The target is a DUF3019 domain-containing protein from an unclassified Pseudoalteromonas, and the sequence used here may represent a single domain of it.

Target sequence: MSQRVAMQLFITLVTLLMHSGNASALEKHYIKAKPGTCVTTQTSCQINLLLSWQGEPTTTYCLQVEAGEPKLICDVPNRAQHYKLSLEAASDVMIYLVRKQDKQRVAQVMIDVQRHFLNQKRRKVAWSIF

The binder is an antibody Fv, numbered sequentially along each chain. Residues marked VH or VL belong to the antibody, and unmarked residues belong to the target.

Starting design: VH: EVQLQQSGPELVQPGASVKISCKTSGYTFTDHYMHWVKQSHGKSLEWIGGIFPASGRASYKQSFKDKATLTVDKSSSTAYMELNSLTSEDSAVYYCATYGLGYWGQGTLVTVSA VL: DILLTQSPAILSVSPGERVSFSCRASQSINSNLHWFQQRINGSPRLLIEYADSLASGIPSRFSGSGSGTDFTLTINSVESEDIADYYCQQQYSQPYTFGSGTKLEIK

A model of the two together, with the target as the first chain:
């Protein structure tokens, strides 16, 4: 293998490793919720969430909850797994990870609330008691 | 333009009941808790309870559990508070509020006279 | 129940002065402390939410600070329209509670 080909392969490999590291650093904010959906035949959902998030080291964060009772929970850890949050909702819920210093929303998750009201017209069929 | 319009003042006898209304507009009534707050003359504000209009589920401060009943009418976007067995200690201004306590009604004066 | 202690009961200041209102909670409420203004014959008006966030439409002369148990509302240059009662309120846990209030008077 010639010196130029070997050097070019080495430069390419180093560049790929640096890009992979840079891409990993750029994806440092997330927030996730479990469950991500509530399906109900009731007029609202009672939801017990497990939240998991990651932010930057040494940075202070808040959770901003846009639900039936709005809530801002500040001084949360910059990283958490299975943080418990209970809420009641009649429509979709947005939860933001907010950087406390500048109040910027840096990640978000939506809990999809699907209400399926049983609004059925009764059919007159031979097999039905109606 | 969130608005909470409360019913007018009430002058009632001891032992009677009163039902105060809070008609809302400018937001989705069923999505937000409605809270009720008492303010006696010369005293601070006291949270009575709250109701989630979608479900009709209410919570109360313990001292009001046997005094106040919170209800809603979703079709008219109106919240109600009924106060029963009125005494002079129930004379106060009563407020409804929503978005936490970010938006307030104008208040309803209840006067219980002997 | 979480007790909120406001001090002093009355503040008497001249126009243009800086004034501070104190609120102390009986236990940590993190930053879930809110400030309200109530003018004579008026409804409570939200000034500051979550200790330090200025509510919509509130003049920038109002500010809030604190966390945990000790909280402060500040008016950096008092105006005559600021004559009112001022209440702190917590939404950390139910039952929600209010302080006893501080009356602001203008000399």
């Amino acid at each position: 293998m010639s010196q130029r080909v070997a050097m070019q392969l080495f430069i390419t490999l180093v560049t790929l490793l640096m890009h992979s590291g840079n891409a990993s650093a750029l994806e440092k904010h997330y927030i996730k919720a479990k469950p991500g959906t509530c399906v109900t035949t009731q007029t609202s959902c009672q939801i017990n969430l497990l939240l998991s998030w990651q932010g930057e080291p040494t940075t202070t964060y808040c959770l901003q909850v846009e639900a039936g009772e709005p809530k801002l929970i500040c001084d949360v850890p910059n990283r958490a797994q299975h943080y418990k949050l209970s809420l009641e909702a009649a429509s979709d819920v947005m939860i933001y990870l907010v950087r406390k210093q500048d109040k910027q929303r840096v990640a978000q998750v939506m809990i999809d609330v699907q209400r399926h009201f049983l609004n059925q017209k009764r059919r007159k069929v031979a097999w039905s008691i109606f | 333009e969130v608005q909470l319009q409360q019913s007018g003042p009430e002058l009632v006898q001891p032992g009677a009941s009163v039902k105060i209304s809070c008609k809302t507009s400018g937001y989705t009534f069923t999505d937000h808790y409605m809270h009720w707050v008492k303010q006696s003359h010369g005293k601070s504000l006291e949270w009575i309870g709250g109701i989630f209009p979608a479900s009709g589920r209410a919570s109360y401060k313990q001292s009001f559990k046997d005094k106040a009943t919170l209800t809603v009418d979703k079709s008219s976007s109106t919240a109600y508070m009924e106060l029963n067995s009125l005494t002079s200690e129930d004379s106060a201004v009563y407020y409804c509020a929503t978005y936490g306590l970010g938006y307030w009604g104008q208040g309803t004066l209840v006067t219980v006279s002997a | 129940d979480i007790l909120l202690t406001q001090s002093p009961a009355i503040l008497s200041v001249s126009p243009g002065e800086r004034v501070s209102f104190s609120c102390r909670a009986s236990q940590s409420i993190n930053s879930n402390l809110h400030w309200f203004q109530q003018r004579i014959n008026g409804s409570p008006r939200l000034l500051i939410e979550y200790a330090d966030s200025l509510a919509s439409g509130i003049p920038s002369r109002f500010s809030g600070s604190g966390s945990g148990t000790d909280f402060t509302l500040t008016i950096n240059s008092v105006e005559s329209e600021d004559i009112a009662d001022y209440y702190c309120q917590q939404q950390y846990s139910q039952p929600y509670t209010f302080g006893s209030g501080t009356k602001l008077e203008i000399k």

The site combines a loop running from A67 to P70, its flanking strand residues E66, K71 and L72, and a neighbouring patch that includes T43, S44, Q46 and E88 to S91. K103 and R115 also lie at the site. All structures and effects on binding described here are computed estimates that have not been tested by experiment.

In the starting design, VH Y33 lies against G68 and E69, makes a backbone hydrogen bond with G68, and hydrogen-bonds to E88. VH S55 and VH R57 also engage E88, while VH H35 and VL Y96 hydrogen-bond to E69. VL Y50 rests on K71 and L72, and VL D52 and VL S53 meet K103. Each trial edits the best design so far, the incumbent, and is judged against it.

The first trial makes VH H35R in CDR-H1, and as a result predicted affinity falls sharply. The histidine hydrogen-bonds to E69, whereas the arginine variant cannot be placed on the target with confidence. Arginine complements glutamate in charge, but it is probably too long for a position that histidine already spans.

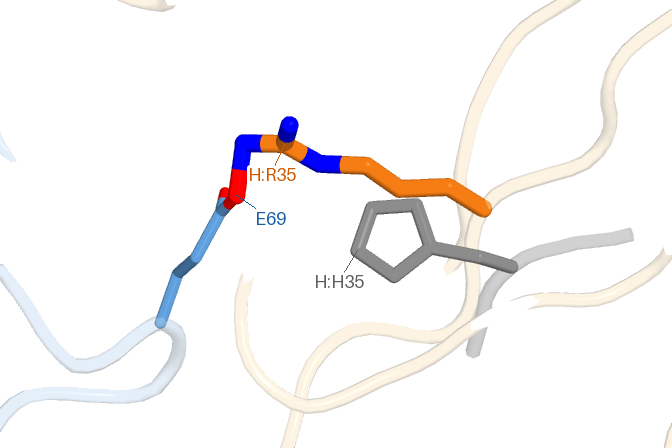
VH H35R beside target E69, with the old side chain in gray, the new one in orange and the target in blue. Here and below, any dashes link polar atoms that lie close in one sampled model; the text goes by what most predictions agree on, which may be fewer bonds.

Relative to the incumbent, VL Q91R in CDR-L3 seems to disfavor complex formation. The glutamine only grazes E69, and its replacement leaves no reliable binding geometry. A positive charge near this glutamate again brings no benefit, perhaps for lack of room.

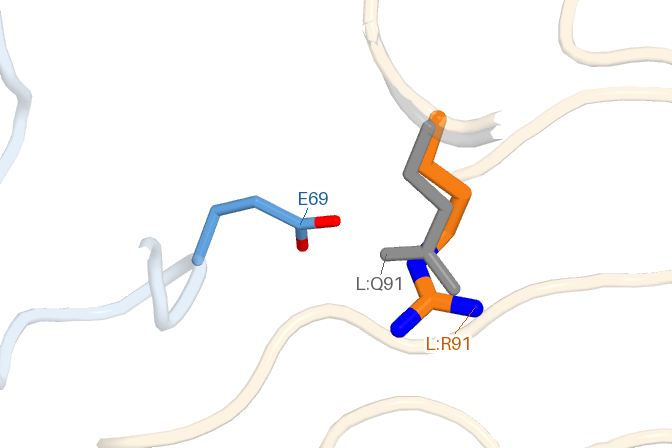
VL Q91R near target E69, with the variant superimposed on the earlier design's pose.

The effect of VH T30I in CDR-H1 is to raise predicted affinity. Threonine lightly touches A90, and isoleucine lightly touches both A90 and R115. Elsewhere, VL S31 comes to rest on C74 and VL S53 loses its hydrogen bond to K103. A nonpolar side chain plausibly suits the methyl group of A90, although such faint contacts explain the gain only in part. The edit is carried forward.

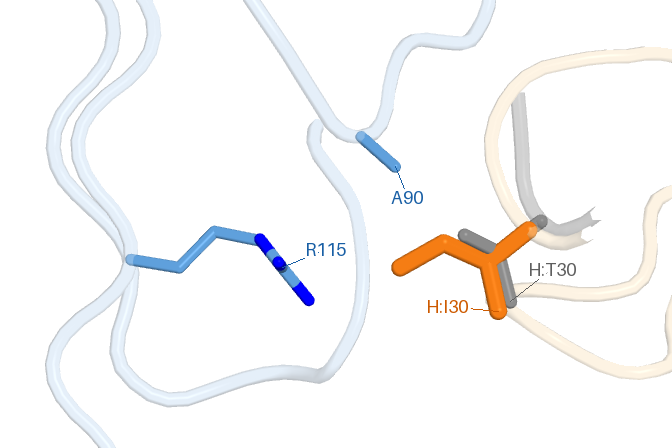
VH T30I with target A90 and R115.

The model suggests that VH Y33L + VH S55L + VL S31E leaves affinity far lower than before, and it finds no dependable pose. The two leucines cannot supply the side-chain hydrogen bonds that VH Y33 and VH S55 make to E88. The tyrosine ring also leaves G68 and E69, and a charge replaces the small serine against C74. Any of these changes could be responsible.

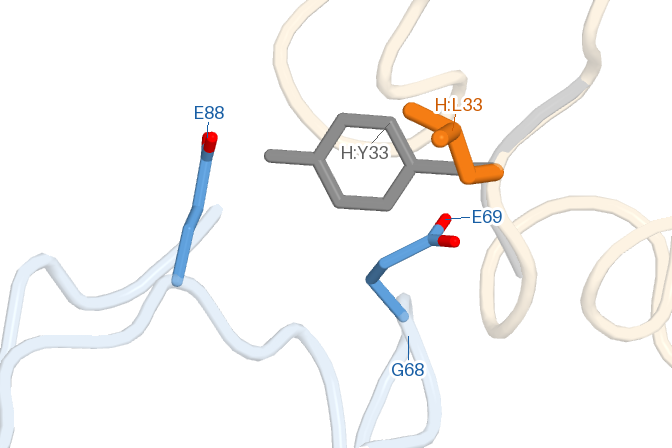
VH Y33L with target G68, E69 and E88, the variant superimposed on the earlier design's pose.

As a result of VH S55N + VH R57K + VL N32S, predicted affinity drops steeply. In the incumbent, the two CDR-H2 residues hold E88 by a hydrogen bond and a salt bridge, and VL N32 hydrogen-bonds to the backbone of L72. The replacements preserve polarity and charge but alter reach, and the complex becomes uncertain. This trial cannot apportion the loss among them.

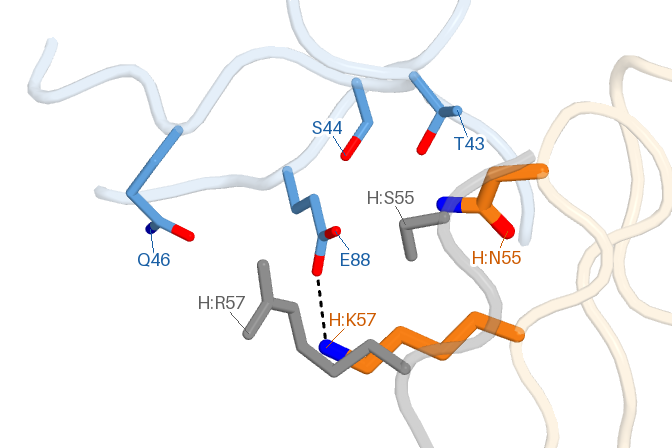
VH S55N + VH R57K with target T43, S44, Q46 and E88.

Compared with the incumbent, VL S53F in CDR-L2 appears to disfavor the complex strongly. The serine now only brushes K103, yet phenylalanine yields no convincing placement. A large nonpolar ring may crowd the lysine and its pairing with the adjacent VL D52.

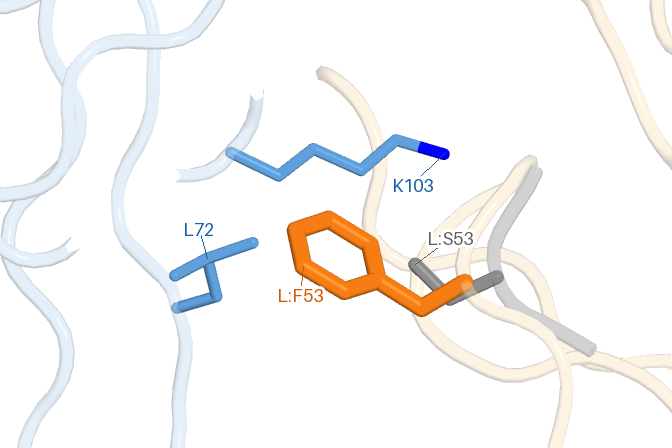
VL S53F with target L72 and K103.

What VH R57K does on its own is lower predicted affinity by a wide margin. The salt bridge to E88 gives way to marginal contacts with Q46 and E88, and VL S31 comes away from C74. Since the charge is unchanged, the position apparently needs arginine's reach and its flat guanidinium group, which can donate several hydrogen bonds. This edit could by itself account for the loss in the earlier combination that contained it.

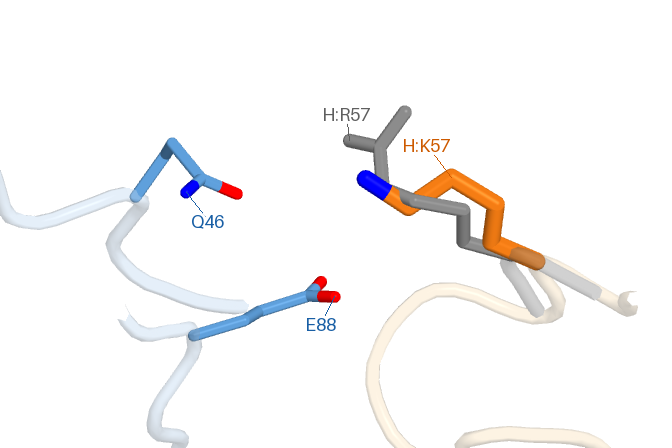
VH R57K with target Q46 and E88.

Modeling suggests that VH Y99F in CDR-H3 leaves affinity much lower than before. The tyrosine makes only glancing contact with P70, but removing its hydroxyl leaves the pose unresolved. The contacts do not explain so large an effect, though a polar tip may matter here.

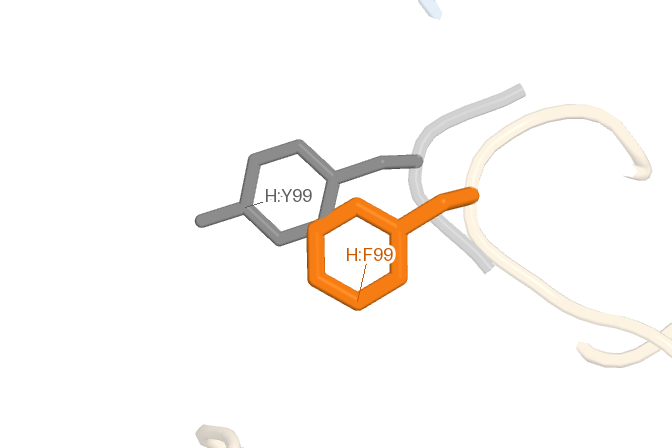
VH Y99F, with no target residue close enough to be drawn.

With VL Q91P, predicted affinity decreases. In the current incumbent the glutamine hydrogen-bonds to E69, whereas proline makes no persistent contact with the target. VL N30 also loses its packing and hydrogen bond at C74, while VL S53 regains its bond to K103. Proline has no hydrogen-bond donor and may reshape CDR-L3. Together with the arginine result, this suggests that a neutral, polar side chain of moderate length fits best.

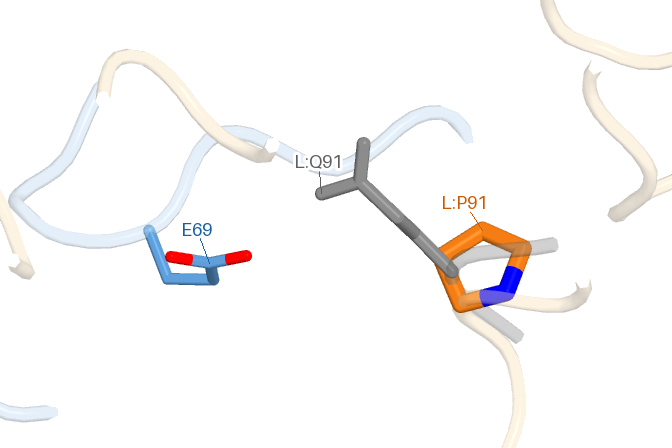
VL Q91P with target E69.

Relative to the incumbent, VH Y99R seems to favor complex formation. Arginine, like tyrosine, only skims P70, and the one new contact is a hydrogen bond from VH R57 to Q46. Direct contacts therefore say little about the gain. Unlike phenylalanine, arginine retains a polar tip, and its charge may suit the acidic stretch around E66 and E69. It joins VH T30I in the incumbent.

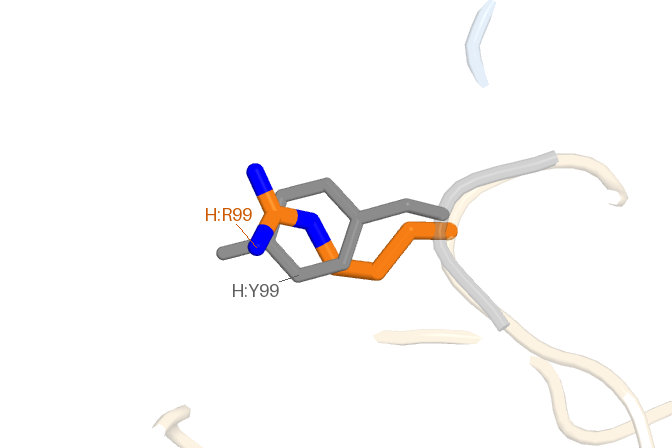
VH Y99R, with no target residue close enough to be drawn.

The effect of VH G100S in CDR-H3 is to lower predicted affinity. Both glycine and serine sit at the edge of contact with E69 and P70, and the hydrogen bond from VL Q91 to E69 disappears. In this setting the added hydroxyl seems to disturb an existing interaction without supplying a replacement.

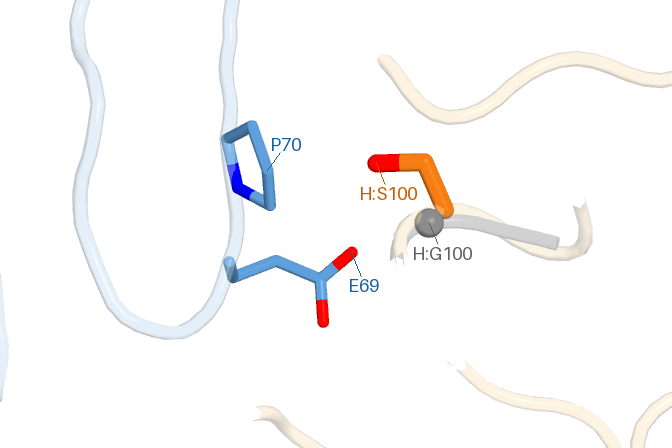
VH G100S with target E69 and P70.

The model suggests that VL Y96W in CDR-L3 leaves affinity about where it was. The tyrosine by now has little contact with E69, whereas the larger tryptophan packs against it, as does VH H35. However, VL Q91 loses its hydrogen bond to E69 and VL N30 no longer packs against C74. The gains and losses appear to cancel, and the incumbent stands.

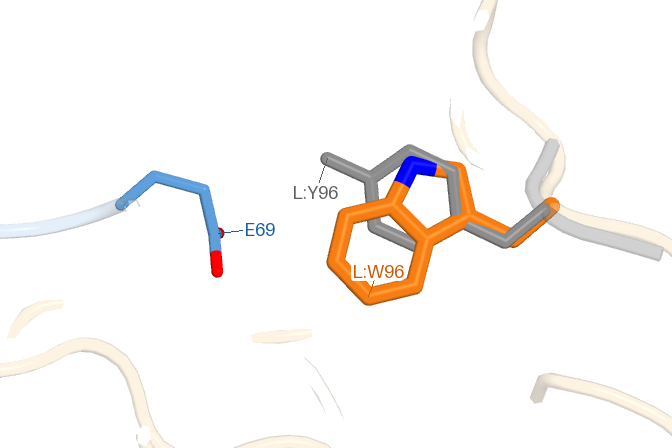
VL Y96W with target E69.

As a result of VH S55F, predicted affinity declines severely. The serine's hydrogen bond to E88 becomes impossible, and no trustworthy pose emerges. Every variant that replaces this serine fares badly, which is consistent with a need for a small hydroxyl-bearing residue, although only phenylalanine is tested alone.

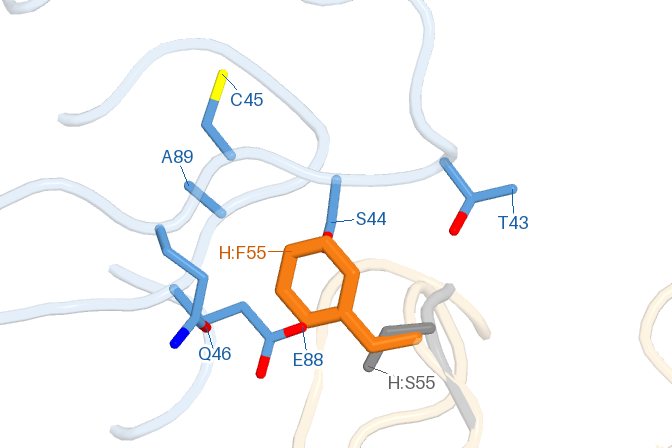
VH S55F with target T43, S44, C45, Q46, E88 and A89, the variant superimposed on the earlier design's pose.

Against the incumbent, VH H32L + VH G100S + VL Y96W seems to favor complex formation. In CDR-H1, a histidine that just reaches A67 and G68 becomes a leucine that packs against the nonpolar ring of P70. VH S100 now hydrogen-bonds to E69 and to the backbone of P70, and VL W96 lies against E69. Around them, VH R99 gains a salt bridge to E66 and packing on P70, and VH F52 reaches G68. The costs are the VL N30 contacts with C74 and the VL Q91 bond to E69.

Alone, the serine is unfavorable and the tryptophan neutral, so their value appears to depend on context. The leucine may seat the target loop where the serine can reach it, but it is never tested alone and cannot take sole credit. All three edits are retained.

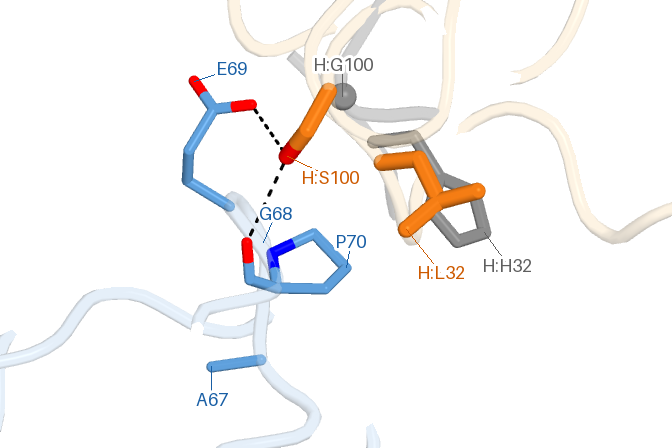
VH H32L + VH G100S with target A67, G68, E69 and P70.

The best design overall therefore carries VH T30I + VH H32L + VH Y99R + VH G100S + VL Y96W. Its interface is modeled with confidence, and its predicted binding is far better than that of the starting design.

Final design: VH: EVQLQQSGPELVQPGASVKISCKTSGYTFIDLYMHWVKQSHGKSLEWIGGIFPASGRASYKQSFKDKATLTVDKSSSTAYMELNSLTSEDSAVYYCATRSLGYWGQGTLVTVSA VL: DILLTQSPAILSVSPGERVSFSCRASQSINSNLHWFQQRINGSPRLLIEYADSLASGIPSRFSGSGSGTDFTLTINSVESEDIADYYCQQQYSQPWTFGSGTKLEIK

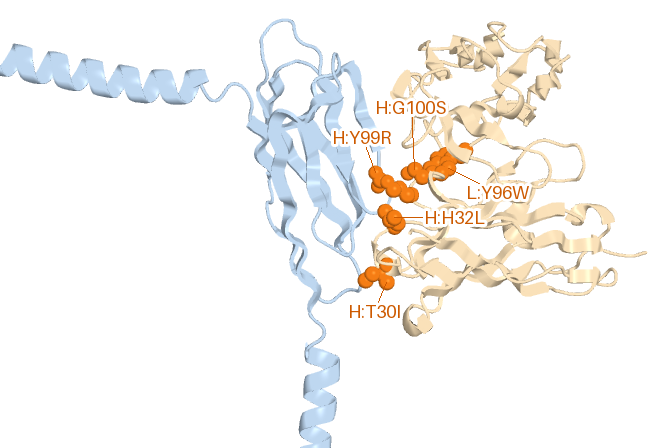
The final complex, with the target in pale blue, the binder in pale orange and the side chains that differ from the start as orange spheres.

The predictions favor a binder that holds two glutamates with closely fitted partners. For E88, these are tyrosine at VH 33, a small serine at VH 55 and arginine at VH 57. For E69, they are histidine at VH 35 and, as part of the final combination, serine at VH 100 and tryptophan at VL 96. Arginine at VH 99 adds a positive charge opposite E66. Nonpolar residues suit the adjoining surfaces, with isoleucine at VH 30 against A90, leucine at VH 32 against P70, and phenylalanine at VH 52 across S44, G68, E88 and A89. VL Y50 covers K71 and L72, while aspartate at VL 52 and a small polar residue at VL 53 meet K103.

The same predictions argue against arginine at VH 35, arginine or proline at VL 91, lysine at VH 57, phenylalanine at VH 55, VH 99 or VL 53, and serine at VH 100 without the accompanying edits. On this largely acidic site, they favor positive charge only where the side chain's length and shape also fit.